The starting design is a nanobody modelled against a DUF1330 domain-containing protein from Micrococcaceae. Its CDR1 loop lies across a target helix and the neighbouring strands, while CDR2 meets the helix farther along. Every structure and binding effect described here is computed, and none is measured.

Target sequence: MSAYVVVALEVNEEEQFAEYVEKVADSFGLYSVDVLASSSELEMIEGVAPSERIVILRFESPERARSWYSSPEYQRALPLRHAAADTKFMVTVKGLALA

Starting nanobody: QVQLVESGGGLVQPGGSLRLSCAASGFTDFSYLIYIMGWFRQAPGQGLEAVAAIRASGSVTYYADSVKGRFTISRDNSKNTLYLQMNSLRAEDTAVYYCAAAIGSGFKDYRAPKYWGQGTLVTVSS

Predicted starting complex, target first:
């Protein structure tokens, strides 16, 4: 059962956010993270977007998502995100079982 | 519009060296850093062969056995540029070299890259 991590961000310091993206890349390989979306080019259909940027990551399971977030590789990058961006939310969503 | 443009190919003697560059443009929104960048090559009459690949962190994900110890891949994220340093060149390294960009873990599969350059010819000959 897949899991998805959805992040809503407001990037305030673009150069430092780029450092975060660069540094987090090691954790993606080690934890088999699929980057499905990472964009500030949102098309509003209804409602009000919580932020300018949405990131969607796919994991093989909720356990993999938790291990990734807690990993030394990710935790080393995490302070860069906190310093460079205002995180509106970061949630794990369980995937549906597909036939 | 994303473009990858290779340069640095040419004619070189066996045992010589060349450095290939790939200038990437049109990547926006931090997207260049999400891609695994790498090189494929195609010798005359042959299929595409994955040569080397590297993540934005500088972690190399792949070297073909035929090039290990002789080729070094690197990338400069501040210039959106990928490099391949090719040392101790051999006649069998003669090929068109392509810069490519892929998301995910499957760079060795020639169907995985989303973007491709036009290629640059490397000829190793006396």

Numbering runs sequentially along each chain, without an antibody scheme. In CDR1, the binder's D29 pairs with target R53, and its F30, L33 and I34 make largely nonpolar contacts. Binder S57 and S59 hydrogen-bond to target D26, and framework N77 to target E22. All replacements are in the binder, and each mutant is compared with the parent sequence, the best design up to that point.

## Mutant 1

Q: Binder D29 bonds to target S39, S40 and R53, F30 rests against target E14, F17, A18 and R53, and L33 touches target A18 and V21. What do D29Y, F30L and L33I do together?

A: They are predicted to be very harmful, leaving no reliable binding pose. Losing a salt bridge while reshaping two packing residues may unseat CDR1.

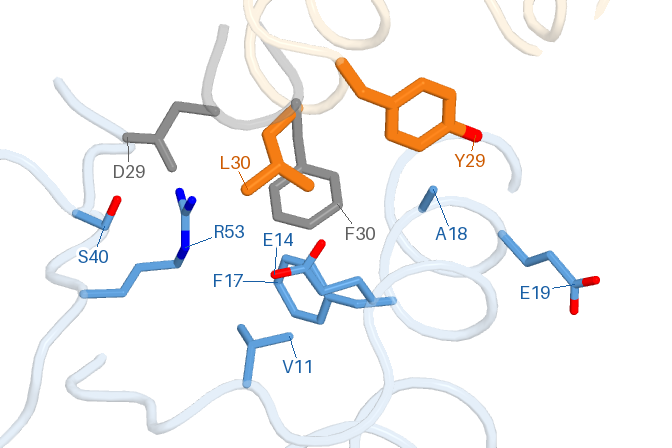
F30L and D29Y overlaid on the parent pose near target F17, S40 and R53, with old side chains gray, new ones orange and target residues blue. Dashes in these pictures mark polar contacts in a single prediction; the discussion ignores those that don't recur across predictions.

## Mutant 2

Q: Binder T28 has no lasting target contact, while F30 sits against target F17 and its neighbours. How does T28V with F30L fare?

A: The pair is predicted to be harmful, and the nanobody's placement becomes uncertain. Leucine may cover this patch less well than a broad aromatic ring, though T28V could also contribute.

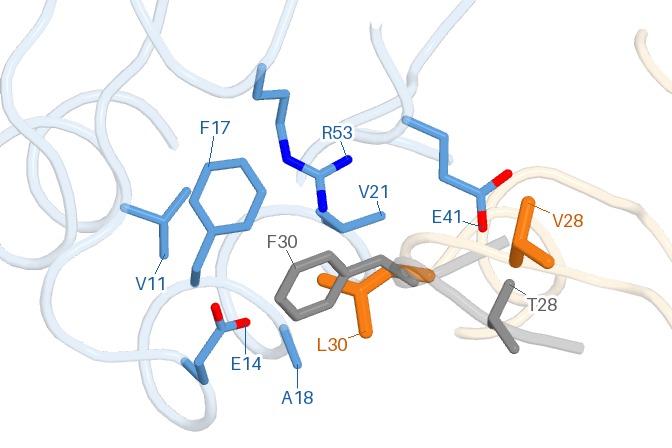
F30L and T28V with target E14, F17, E41 and R53.

## Mutant 3

Q: Binder R55 leans on target A25, and S59 hydrogen-bonds to target D26. What follows from R55G and S59G?

A: This mutant is predicted to be very harmful, with no dependable pose. Glycine offers neither side-chain contact and probably loosens CDR2 as well.

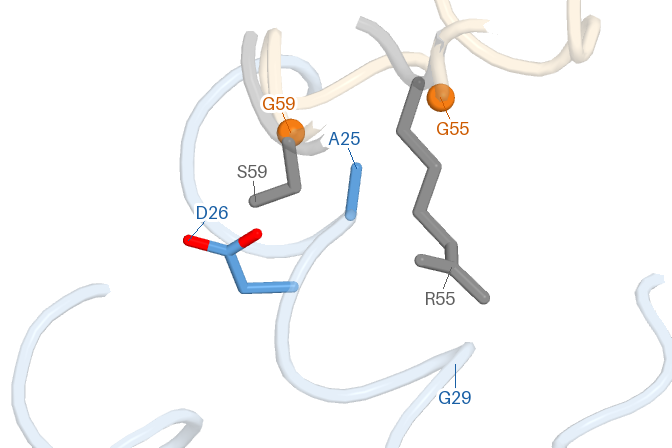
R55G and S59G overlaid on the parent pose beside target A25, D26 and G29.

## Mutant 4

Q: Binder F30 lies on the target helix, I103 grazes target V35, and A112 has no regular partner. What about F30Y, I103L and A112Y?

A: The combination is predicted to be harmful. No trustworthy pose emerges, so contacts cannot show which replacement is responsible.

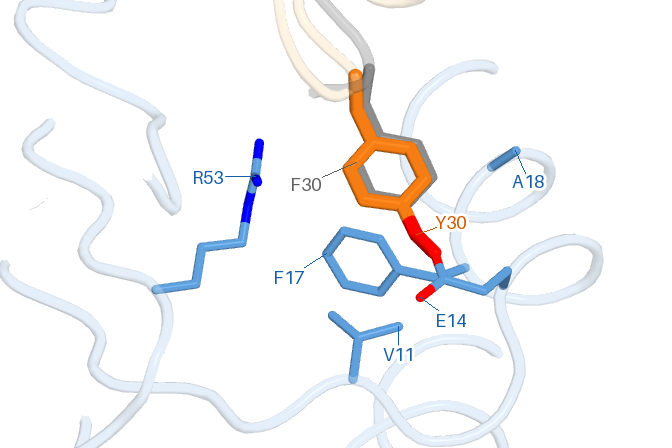
F30Y among target E14, F17, A18 and R53.

## Mutant 5

Q: Binder A56 just reaches target E22 and A25, and S59 bonds to target D26. How do A56Y and S59K affect binding?

A: They are predicted to be strongly harmful, and the pose is unresolved. Although lysine complements aspartate in charge, two large side chains may not fit where CDR2 approaches the helix.

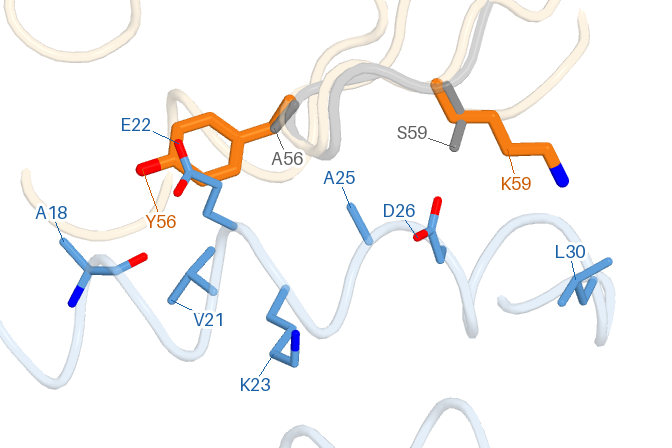
A56Y and S59K overlaid on the parent pose near target E22, A25 and D26.

## Mutant 6

Q: Binder F30 contacts target E14, F17, A18 and R53, I34 touches only target V35, and A112 makes no stable contact. What happens with F30Y, I34Y and A112D?

A: The set is predicted to be helpful, and this mutant becomes the parent sequence. Y30 hydrogen-bonds to target E14 and keeps the other ring contacts. Y34 spans target V21, F28, V35 and S38, hydrogen-bonding to the last, while D112 finds no partner. Tyrosine at 34 plausibly helps by bridging helix and strand, but this mutant alone cannot divide the credit.

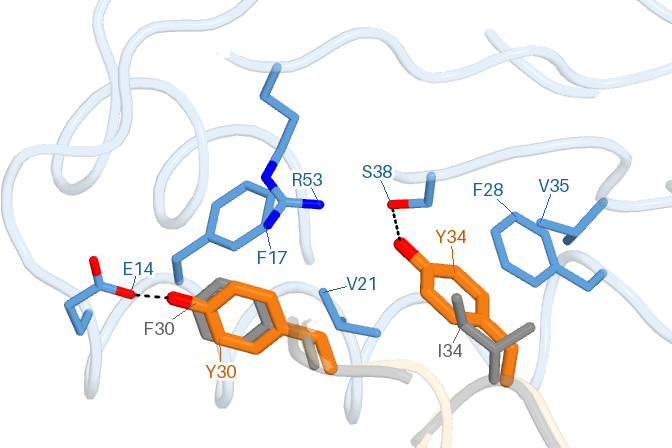
F30Y and I34Y with target E14, F17, V21, F28, V35 and S38.

## Mutant 7

Q: Binder S57 hydrogen-bonds to target D26. What does S57T, which keeps the hydroxyl and adds a methyl, do?

A: This single replacement is predicted to be very harmful, with no convincing pose. The branched side chain may crowd the helix or turn the hydroxyl away from its partner.

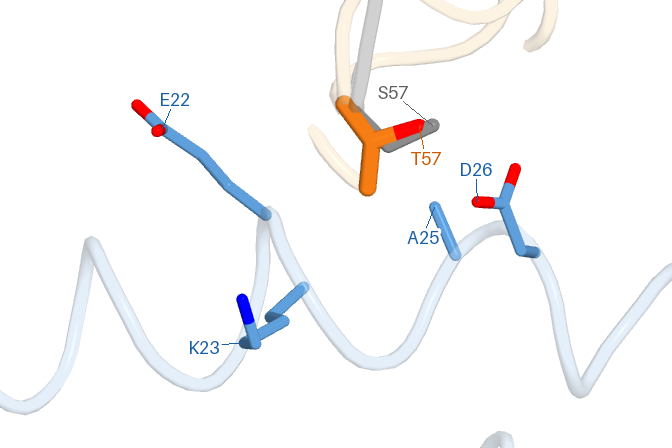
S57T overlaid on the parent pose near target E22, A25 and D26.

## Mutant 8

Q: Binder S59 supplies the other serine hydroxyl at target D26. How does S59F fare?

A: It is predicted to be highly harmful, and the binder cannot be placed reliably. Phenylalanine cannot make the hydrogen bond, and its nonpolar ring is probably a poor neighbour for a carboxylate.

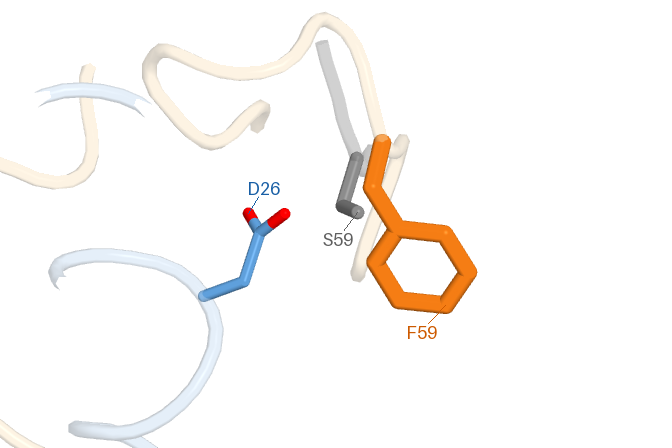
S59F beside target D26.

## Mutant 9

Q: Binder D29 engages target S39, S40 and R53, S57 bonds to target D26, and S105 brushes target G29. What comes of D29E, S57R and S105H?

A: Together they are predicted to be harmful, and the pose shifts. E29 holds target S40 and R53 but approaches the like-charged target E41. R57 trades target D26 for salt bridges to target E15 and E22, and H105 rests on target G29. Binder R55 moves from target A25 to E22, while Y30 and L33 lose some helix packing. The new salt bridges apparently fail to repay what is disturbed.

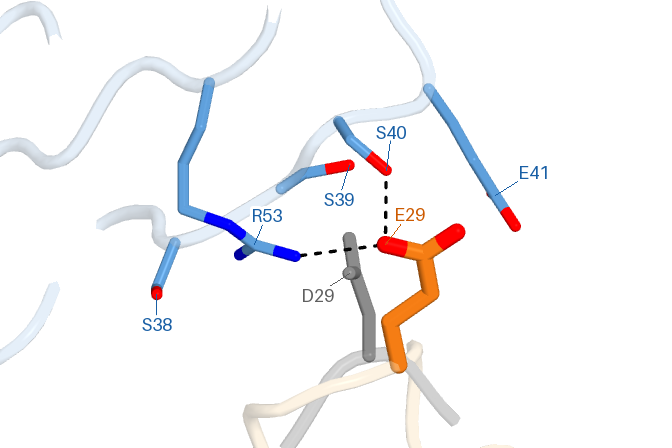
D29E with target S39, S40, E41 and R53.

## Mutant 10

Q: Binder R55 now lies against target A25 and D26, and S59 bonds to that same aspartate. What is the effect of R55N with S59D?

A: The effect is predicted to be harmful. N55 hydrogen-bonds to target D26, and binder Y30 gains contact with target V21, but D59 puts a negative charge beside target D26. Repulsion is a likely cost, although the two replacements are not separated.

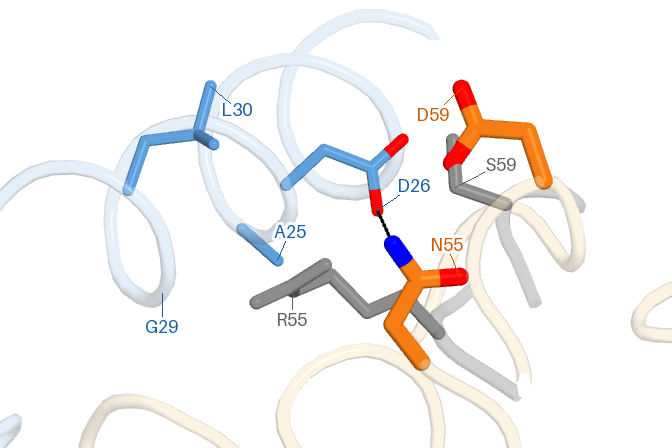
R55N and S59D near target A25, D26 and G29.

## Mutant 11

Q: Binder Y34 touches target V21, F28, V35 and S38. How does Y34R change matters?

A: Arginine here is predicted to be very harmful, and no settled pose remains. It probably puts a charge into a mostly hydrophobic patch, with little to compensate for shedding water.

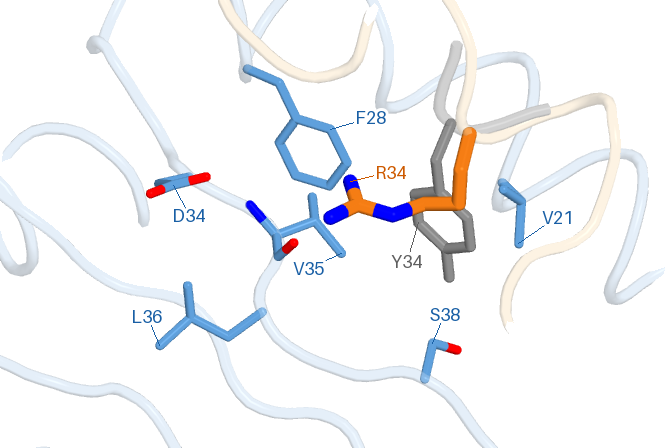
Y34R overlaid on the parent pose among target V21, F28, V35 and S38.

## Mutant 12

Q: Binder T61, in CDR2, has no consistent contact with the target. What does T61I do?

A: It is predicted to be helpful and joins the parent sequence. I61 has no steady partner either. Elsewhere, binder S105 gains packing against target F28, and D29 loses its packing against target S39. These contacts do not explain the gain, which may be indirect.

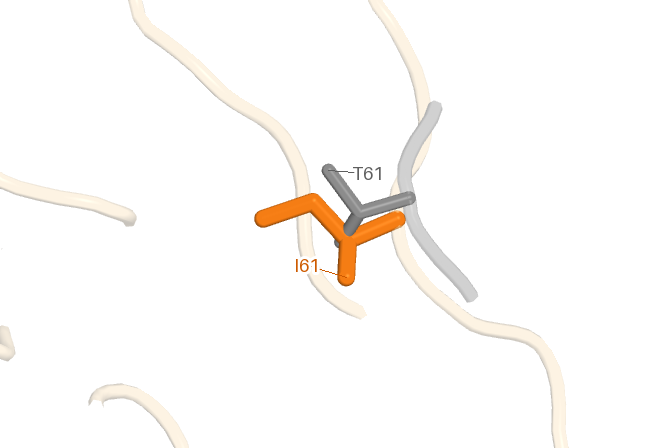
T61I, with no target residue near enough to draw.

## Mutant 13

Q: Binder L33 sits on target A18, V21 and E22, and S57 bonds to target D26. What results from L33I and S57I?

A: The result is predicted to be severely harmful, with the pose left in doubt. Isoleucine at 57 branches like threonine and also lacks the hydroxyl, which may be enough to explain this. The share due to L33I is unknown.

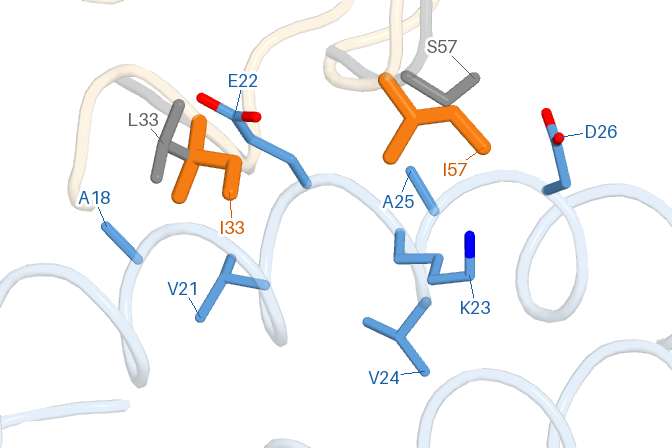
L33I and S57I overlaid on the parent pose along target A18, V21, E22 and D26.

## Mutant 14

Q: In CDR3, binder I103 skims target V35, and K114 has no persistent contact. How do I103L and K114N fare?

A: They are predicted to be helpful, and both enter the parent sequence. Neither new residue holds a target contact. Binder D29 regains its packing against target S39, while R55 loses a salt bridge to target D26 and S105 leaves target F28. The contacts give no clear reason for the benefit.

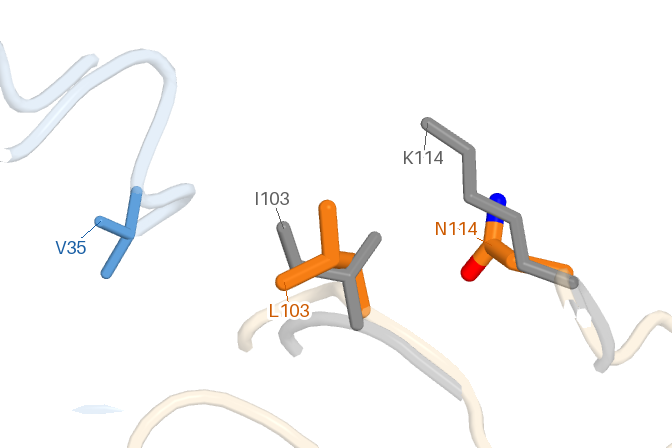
I103L and K114N with target V35.

## Mutant 15

Q: Binder Y30 lies against target F17, A18 and R53. S105 now hydrogen-bonds to target D34 and the backbone of target S32 and V33. What do Y30N and S105I do?

A: This pair is predicted to be very harmful. N30 only grazes target E14 and A18, and I105 touches target V33 and D34 without the hydrogen bonds. The lost ring and the lost polar network could both matter.

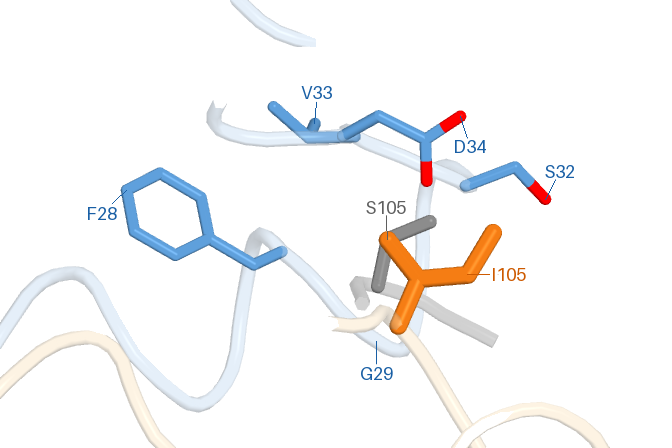
S105I beside target S32, V33 and D34.

## Mutant 16

Q: Binder D29 touches target S39, hydrogen-bonds to target S40 and forms a salt bridge with target R53. What happens with D29G?

A: The replacement is predicted to be harmful. G29 keeps no regular target contact, suggesting that the aspartate helps fasten this end of CDR1.

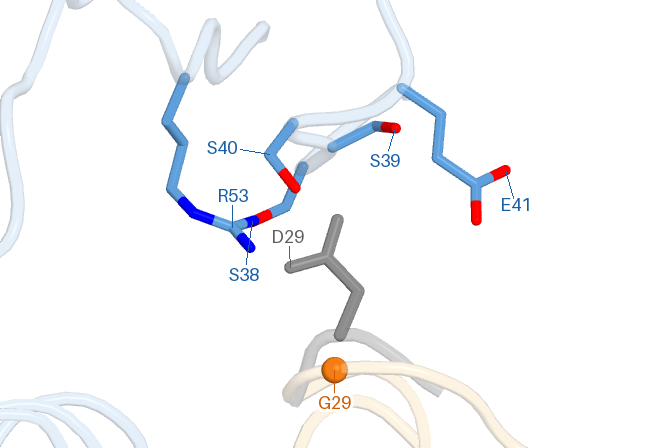
D29G near target S39, S40 and R53.

## Mutant 17

Q: Binder R55 rests on target A25, and S57 bonds to target D26. What about R55V with S57Y?

A: The two are predicted to be strongly harmful, and no credible pose is found. Tyrosine probably carries its hydroxyl too far out to stand in for serine, and valine may not reach the helix.

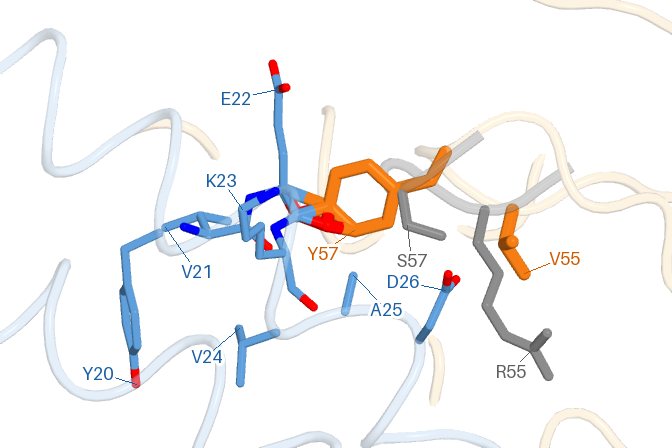
S57Y and R55V overlaid on the parent pose near target E22, A25 and D26.

## Mutant 18

Q: Binder Y34 covers target V21, F28 and V35 and bonds to target S38. What does Y34I, a return to the starting residue, do?

A: Reverting is predicted to be harmful. I34 reaches only target V35, while binder D29 gains a hydrogen bond to target S39 but nears the negative target E41. This isolates the value of tyrosine at 34, which probably lies in its wider reach and its hydroxyl.

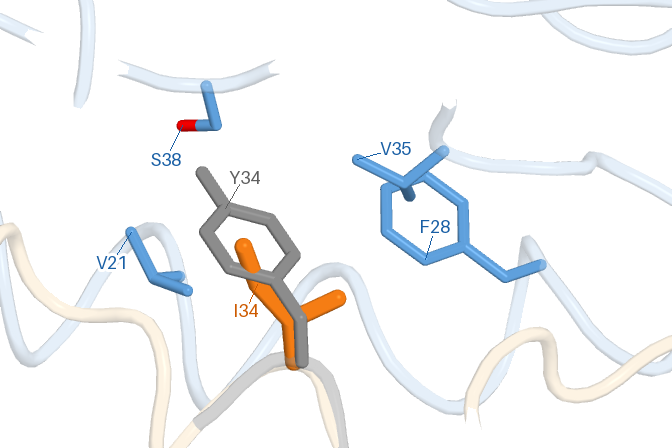
Y34I among target V21, F28, V35 and S38.

## Mutant 19

Q: Binder Y30 contacts target F17, A18 and R53, Y34 bridges the target's helix and strand, and G106 has no fixed partner. How do Y30F, Y34I and G106L fare?

A: They are predicted to be harmful. F30 keeps the ring contacts and adds target E14, I34 touches only target V35, and L106 brushes target D34. Binder D29 again nears target E41. Since Y34I is unfavourable alone, it may account for the loss.

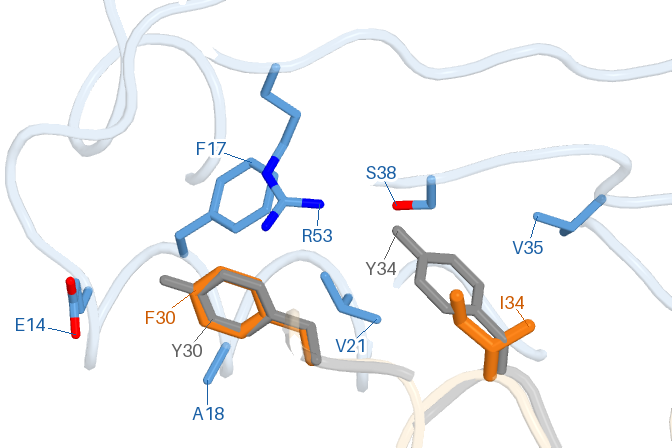
Y30F and Y34I with target E14, F17, V35, S38 and R53.

## What the predictions favor

The best design overall is mutant 14, carrying F30Y, I34Y, T61I, I103L, A112D and K114N. Together these are predicted to be very helpful relative to the start, and the interface is modelled with confidence.

Final nanobody: QVQLVESGGGLVQPGGSLRLSCAASGFTDYSYLYYIMGWFRQAPGQGLEAVAAIRASGSVIYYADSVKGRFTISRDNSKNTLYLQMNSLRAEDTAVYYCAAALGSGFKDYRDPNYWGQGTLVTVSS

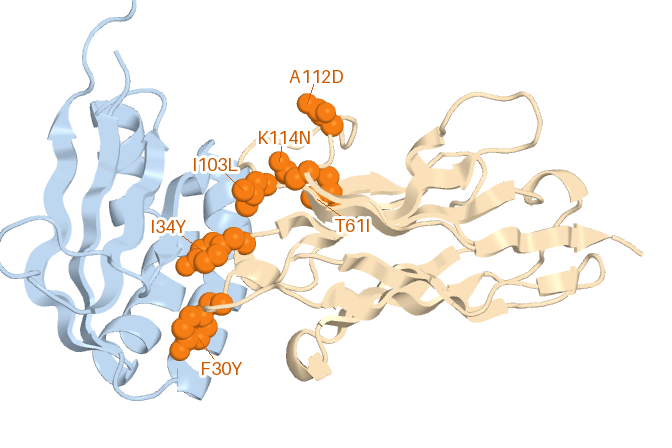
The whole final complex, with the target pale blue, the binder pale orange and side chains that differ from the start as orange spheres.

In CDR1, the predictions favor aspartate at binder position 29, facing target S40 and R53, and an aromatic ring at 30 against target F17 and A18. Tyrosine is not shown to beat phenylalanine there. Position 34 prefers tyrosine, which covers target V21, F28 and V35 and bonds to target S38. Binder L33 adds helix packing, though it is never replaced alone.

In CDR2, they favor small serines at 57 and 59, both bonded to target D26, with R55 against target A25. Binder S105 bonds along target S32 to D34, and N77 to target E22, but neither contribution is isolated. I61 and the L103 and N114 pair are favored without steady contacts of their own.

The predictions argue against branching or bulk at binder position 57, large or acidic residues at 59, and arginine or isoleucine at 34. They also discourage giving up the aspartate at 29 or the ring at 30.